Mutating a minibinder against rat fatty acid binding protein 2

The target is fatty acid binding protein 2 from Rattus norvegicus.

Target sequence: MAFDGTWKVDRNENYEKFMEKMGINVVKRKLGAHDNLKLTITQEGNKFTVKESSNFRNIDVVFELGVDFAYILGNCCHFTGTWTMEGNKLVGKFKRVDNGKELIAVREISGNELIQTYTYEGVEAKRIFKKE

Starting binder sequence: NKLLKRIKEYIEAFLEFFEQYEENFLKKIKELREEEEDEEEFRAEAKEMIKKFFRYFLKMFKILIKIILKLIEEELKN

Folding the sequences together gives this model.
Amino acid sequence: MAFDGTWKVDRNENYEKFMEKMGINVVKRKLGAHDNLKLTITQEGNKFTVKESSNFRNIDVVFELGVDFAYILGNCCHFTGTWTMEGNKLVGKFKRVDNGKELIAVREISGNELIQTYTYEGVEAKRIFKKE
Amino acid sequence: NKLLKRIKEYIEAFLEFFEQYEENFLKKIKELREEEEDEEEFRAEAKEMIKKFFRYFLKMFKILIKIILKLIEEELKN
């Protein structure tokens, strides 16, 4: 499947400003920007298993397309929402539990890169991964 | 005062991340010991992991120090 594989974060764009908009303190933003995140993605039909591995934590995230689930971003911010496929892109629409504000996440493949784009309260950020 | 409270907050955030980092590192070393039966290969790989642990710790510590220094410099402008 197109997203299958192990993807290692290569670079970030505007990620610290995105975290600042979410209310994350400066120490956590600076350290979080250098977390050496890897995503190991396995798709089986509509079911995705995304193993997140970083210097700070290892978690398994399992979801089905179109089915609501809960996720805690960066040990700080609780979201509920749903991933769907729109063309060749994974589009996640999430609401932050404590304030109801929307987080939009998009994952797409471009060559040997997986591009994860976040939009929150008008701030757009990218985490760009290369296949390992 | 407000300066001291902010410094305390930043040090606490750093300690939280470091504890997570240390716990994750020790878990990975334990996994390596269980998976690698060749003692020489285990020692070589563990040595490299320890070097990376130290380098990353220094990076994190430098980040913390720079943030605290900047905070103090802003207070000194007043």

All structures and binding outcomes here are computational predictions, and none has been measured.

Mutant 1. M60Q and I67E, both in the binder's second helix, leave predicted binding greatly reduced. Q60 still lies against target L31, as the methionine does. I67 rests on target V26, V27 and K30, whereas E67 only grazes V26 and K30. Two polar side chains probably suit this largely hydrophobic helical surface poorly, though their effects cannot be separated. The starting design remains the template.

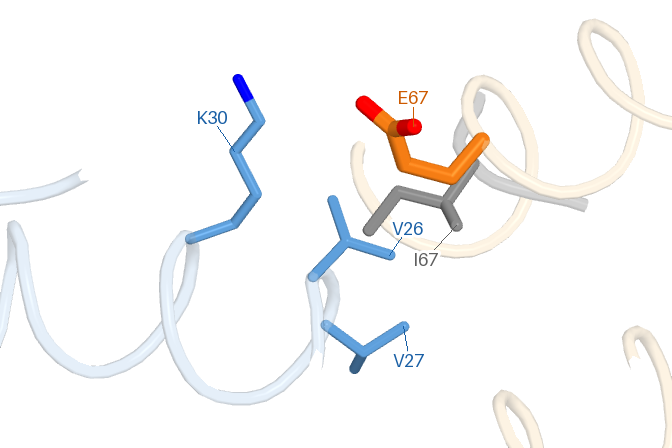
I67E beside target V26, V27 and K30, with the old side chain in gray, the new one in orange and target residues in blue. Each close-up shows one of several predicted models, with close polar atoms joined by dashes; the description keeps to bonds found in a majority of the models.

Mutant 2. With K59F in the second helix, the modelled interaction gets stronger. Both side chains lie against H34 in a target loop, but phenylalanine offers the histidine a flat ring in place of a flexible, charged chain. That may explain the gain, which comes even as binder I67 loses touch with target K30. This mutant becomes the template.

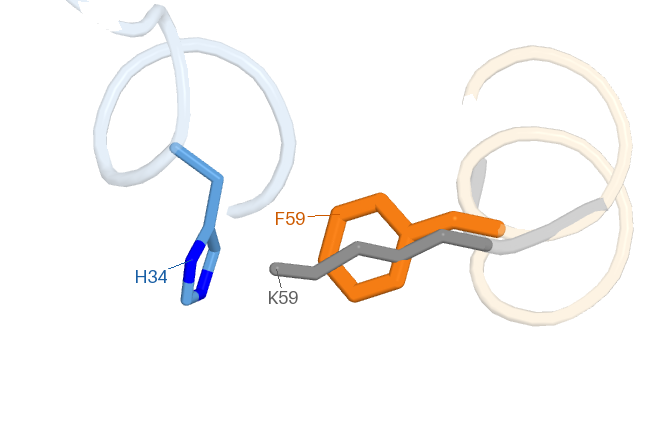
K59F beside target H34.

Mutant 3. E23N, in the first helix, leaves predicted binding essentially unchanged. Neither residue makes a lasting contact with the target, so removing the charge has little to act on. The template keeps E23.

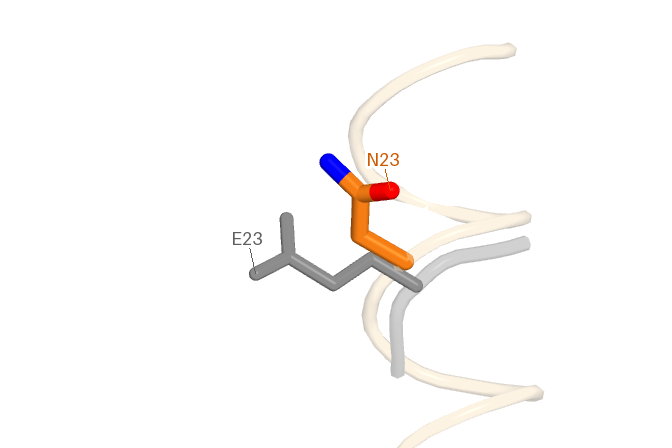
E23N, with no target residue near enough to draw.

Mutant 4. The first-helix pair E16R and F17W makes the modelled interaction much weaker, and the binder can no longer be placed reliably. In the template, E16 forms a salt bridge with target K28, while F17 fits against target K28, L31 and F56. Arginine would face the lysine with a like charge, and tryptophan may be too large for its space. Either could be responsible, and neither is kept.

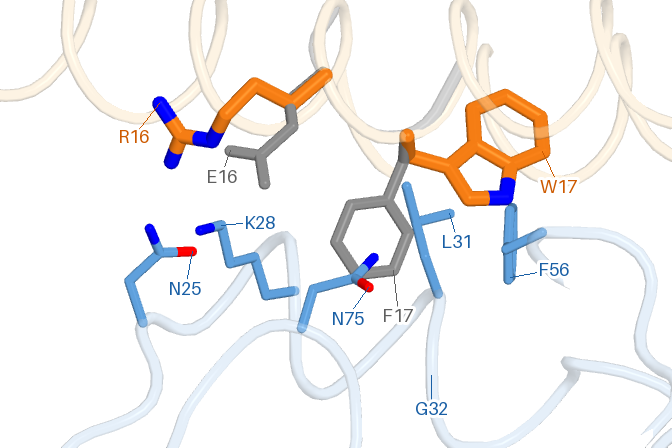
F17W and E16R, laid onto the template's pose, near target K28, L31 and F56.

Mutant 5. Predicted binding is reduced when F14L in the first helix joins I63V and L64M in the second. Position 14 still only brushes target V27 and L31, V63 keeps the isoleucine's contacts with target K30 and L31, and M64 sits more firmly on target V27. Binder K28 and Y56 even gain hydrogen bonds to the target backbone. These contacts do not explain the loss, and the template stays as it is.

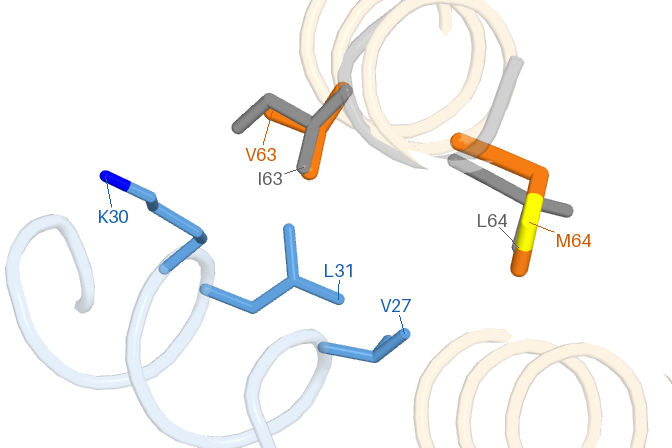
I63V and L64M near target V27, K30 and L31.

Mutant 6. Q20L in the first helix, together with I63V, improves predicted binding. Leucine takes over the glutamine's contact with target F56, plausibly giving that ring a better nonpolar partner. V63 again touches target K30 and L31. Since I63V also appears in the previous mutant, Q20L is a tempting explanation, but neither mutation is tested alone. Both enter the template.

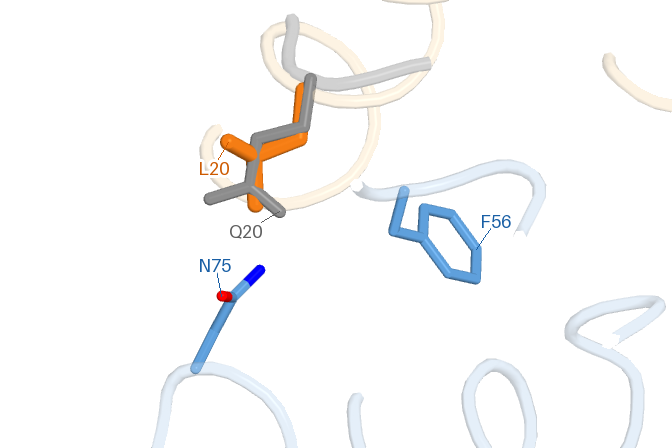
Q20L near target F56 and N75.

Mutant 7. Y56W, in the second helix, weakens the modelled interaction. The binder's tyrosine hydrogen bonds to the backbone of target H34 and lies against target N55 and F56. Tryptophan touches H34 and F56 but gives up both the hydrogen bond and the N55 contact. In this setting, the larger ring apparently does not make up for them, and Y56 stays.

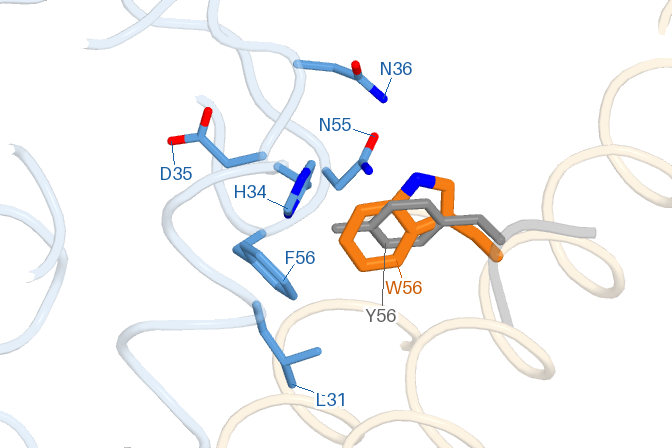
Y56W among target residues including H34, N55 and F56.

Mutant 8. Predicted binding is about the same after K51I. This second-helix position has no persistent target contact with either side chain, so the added hydrophobic surface finds no partner. The mutation is not carried forward.

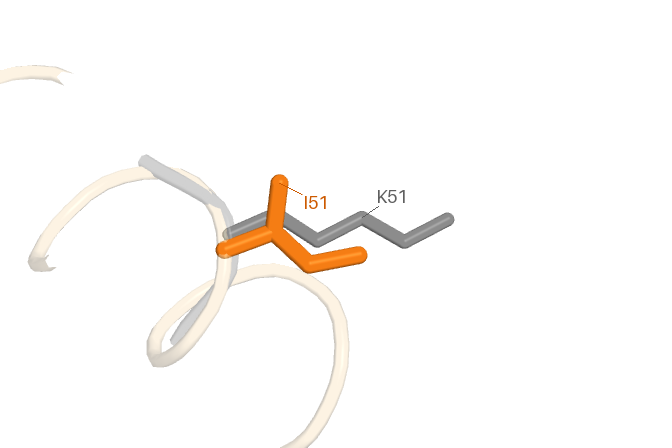
K51I, with no target residue close enough to show.

Mutant 9. Combining E9Q in the first helix with Y56P in the second sharply reduces predicted binding. Q9 loses only a faint contact with target N25. P56 loses the tyrosine's hydrogen bond to target H34 and its contact with target F56, and scarcely reaches N55. Proline also tends to disrupt helices, making it the likelier cause, although it is not isolated here. The template is retained.

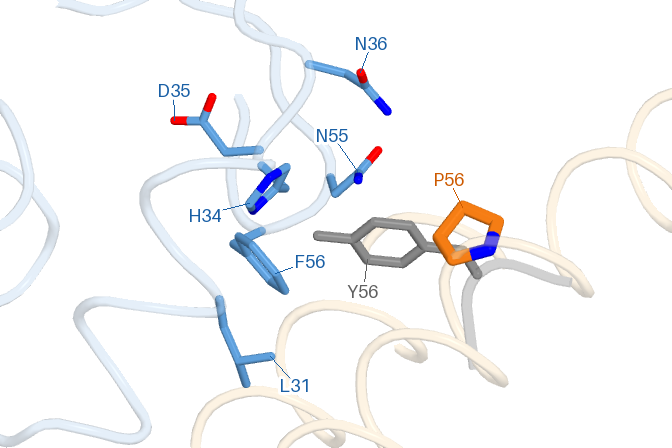
Y56P near target H34, N55 and F56.

Mutant 10. With F59I, M60I and I67F along the second helix, the modelled interaction gets far weaker and no dependable binding arrangement emerges. In the template, F59 meets target H34, M60 meets target L31 and F56, and I67 meets target V26 and V27. All the replacements are hydrophobic, which suggests that shape matters too: a ring is removed, a flexible chain becomes branched, and a new ring needs room. All three are dropped.

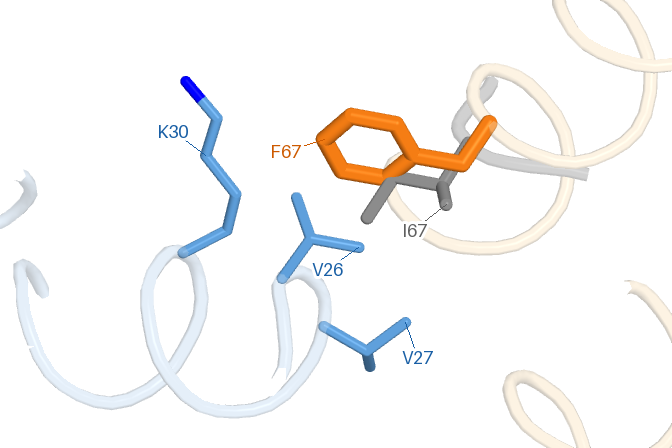
I67F beside target V26, V27 and K30.

Mutant 11. Y10F in the first helix and I67R in the second make little difference to predicted binding. F10 keeps the tyrosine's contacts with target V26 and V27 and adds N25, while binder F59 gains target L31. R67 still rests on both valines, presumably through its hydrocarbon stem, but brings positive charge near target K30. Gains and costs may cancel, or each may be small. The template does not change.

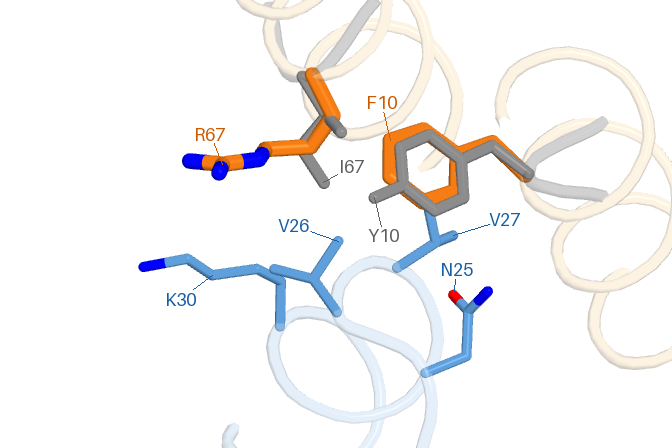
I67R and Y10F near target N25, V26, V27 and K30.

Mutant 12. When Y10D and Y21S in the first helix accompany Y56W, predicted binding is improved. D10 gives up target V26, keeps V27 and hydrogen bonds to N25. S21 trades the tyrosine's contacts with target N55 and F56 for a hydrogen bond to the N55 backbone. W56 lacks the bond to target H34 but now lies against H34, N55 and F56 together. Nearby, binder A13 moves from target V27 to N25, and binder N24 gains target F56 and R57 while losing a hydrogen bond to N58. Y56W alone is unfavorable in mutant 7, so context matters; perhaps the small serine lets the tryptophan settle against the loop. All three mutations join the template.

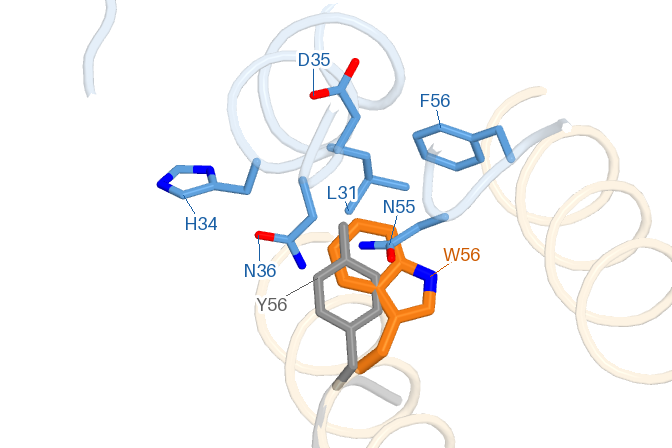
Y56W with target residues including H34, N55 and F56.

Mutant 13. The first-helix mutations E16N, F17Y and S21K cause a large drop in predicted binding, leaving the binder's position uncertain. Asparagine cannot keep E16's salt bridge to target K28, tyrosine adds a hydroxyl where F17 meets target K28, L31 and F56, and a long lysine replaces the serine bonded to target N55. This mutant alone cannot show which matters most, and it is discarded.

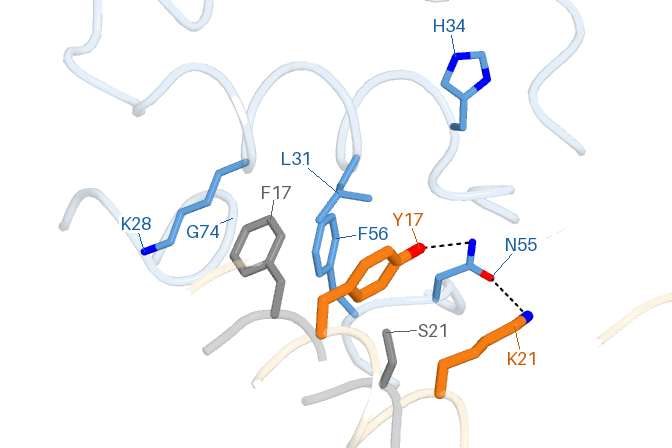
F17Y and S21K near target K28, L31, N55 and F56.

Mutant 14. F17L on its own leaves the modelled interaction about as strong as before. Leucine reaches the same target residues, K28, L31 and F56, suggesting that this site needs hydrophobic contact more than an aromatic ring. With no clear gain, the template keeps F17.

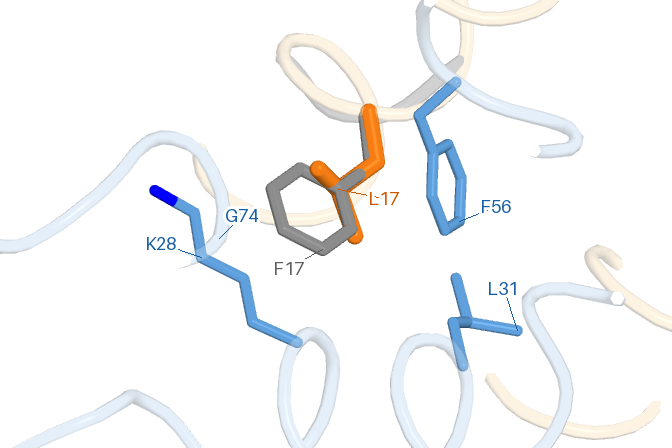
F17L beside target K28, L31 and F56.

Mutant 15. Predicted binding falls steeply with E9W, A13L and L20F, all in the first helix, and no convincing complex is found. In the template, E9 skims target N25, A13 sits against target N25 and K28, and L20 touches target N75. Every replacement is larger, so crowding is plausible, especially where alanine lets the helix approach closely. None is adopted.

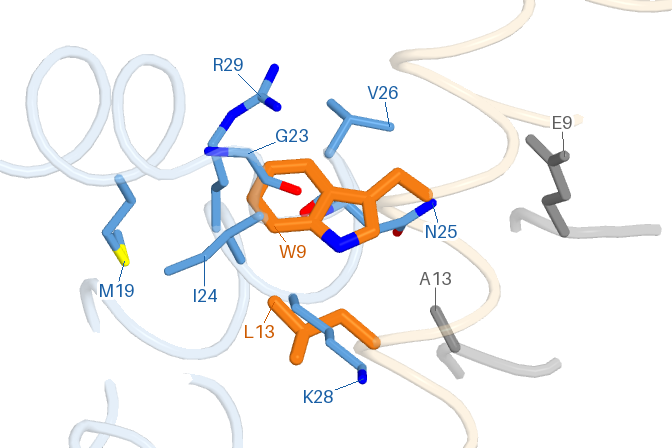
A13L and E9W, laid onto the template's pose, near target residues including N25 and K28.

Mutant 16. W56M and I65R, in the second helix, make the modelled interaction weaker. Position 65 has no regular target contact before or after. M56 holds on to target N55 but loses the tryptophan's contacts with H34 and F56. Binder S21 also loses its hydrogen bond to target N55, though binder N24 regains one to N58. The missing ring is the more likely cause, and the template keeps both original residues.

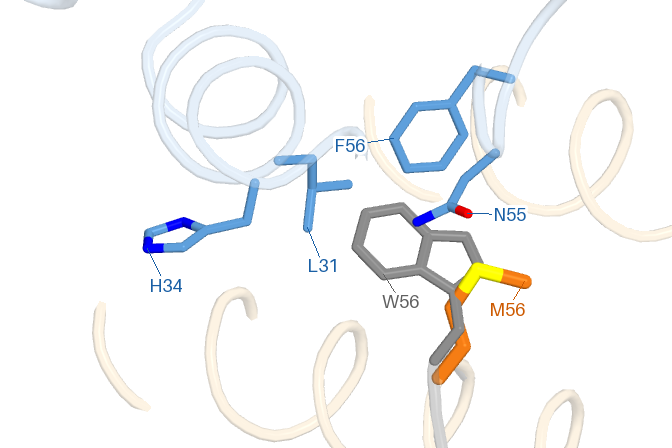
W56M near target L31, H34, N55 and F56.

Mutant 17. Taken alone, F17Y leaves predicted binding practically unchanged. Tyrosine preserves the contacts with target K28, L31 and F56, so its hydroxyl seems to be tolerated. The loss in mutant 13 therefore probably comes from E16N, S21K or the combination. F17 remains in the template.

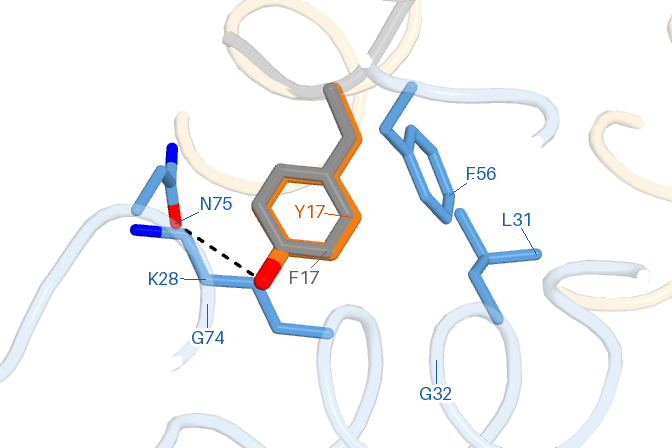
F17Y beside target residues including K28, L31 and F56.

Mutant 18. After K28M in the binder's first helix, the modelled interaction gets much weaker. The binder's lysine hydrogen bonds to the backbone of S54 in a target strand, which a methionine side chain cannot do in the same way. The binder shifts on the target, and M28 ends up against target K30. The lysine thus appears to help set the binder's position, and it is kept.

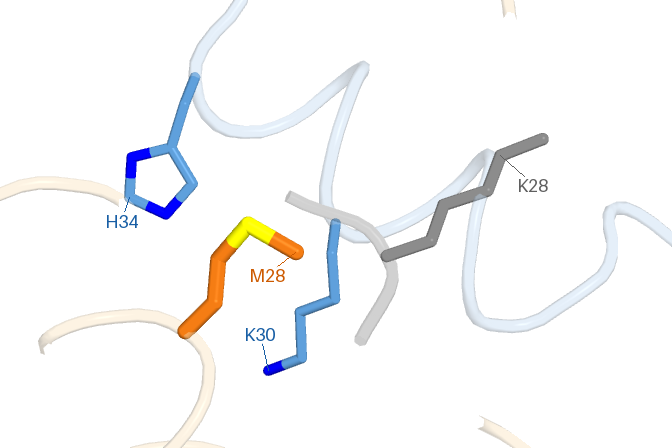
K28M near target K30 and H34, with the template binder laid onto the new pose.

The best design is mutant 12, which carries Y10D, Q20L, Y21S, Y56W, K59F and I63V. Its interface is modelled with confidence, and its predicted binding is greatly improved over the start.

Final binder sequence: NKLLKRIKEDIEAFLEFFELSEENFLKKIKELREEEEDEEEFRAEAKEMIKKFFRWFLFMFKVLIKIILKLIEEELKN

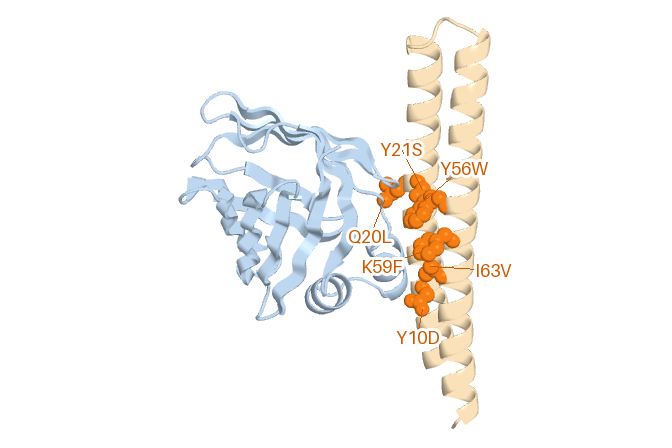
The whole final complex, with the target in pale blue, the binder in pale orange and side chains that differ from the start as orange spheres.

Against this target, the predictions favor a hydrophobic center over target V26, V27, L31 and F56, supplied by binder F17, M60, V63 and I67. Position 17 also accepts leucine or tyrosine. Aromatic side chains suit the target's loops, with phenylalanine at binder position 59 against H34 and a ring at 56 spanning H34, N55 and F56. Tryptophan is favored there in company with D10 and S21, and tyrosine without them. Binder L20, adopted together with V63, ends up against target N75.

Around this center, the models favor polar partners: binder D10 for target N25, an acid at 16 for target K28, S21 for the target N55 backbone, and N24 and lysine 28 for the target S54 backbone. The clearest change to avoid is replacing that lysine with methionine. Combined mutations also argue against removing the acid at 16, enlarging positions 9, 13 and 20 together, making both 60 and 67 polar, or putting proline or methionine at 56. Changes away from the interface, at binder positions 23 and 51, bring no clear predicted benefit.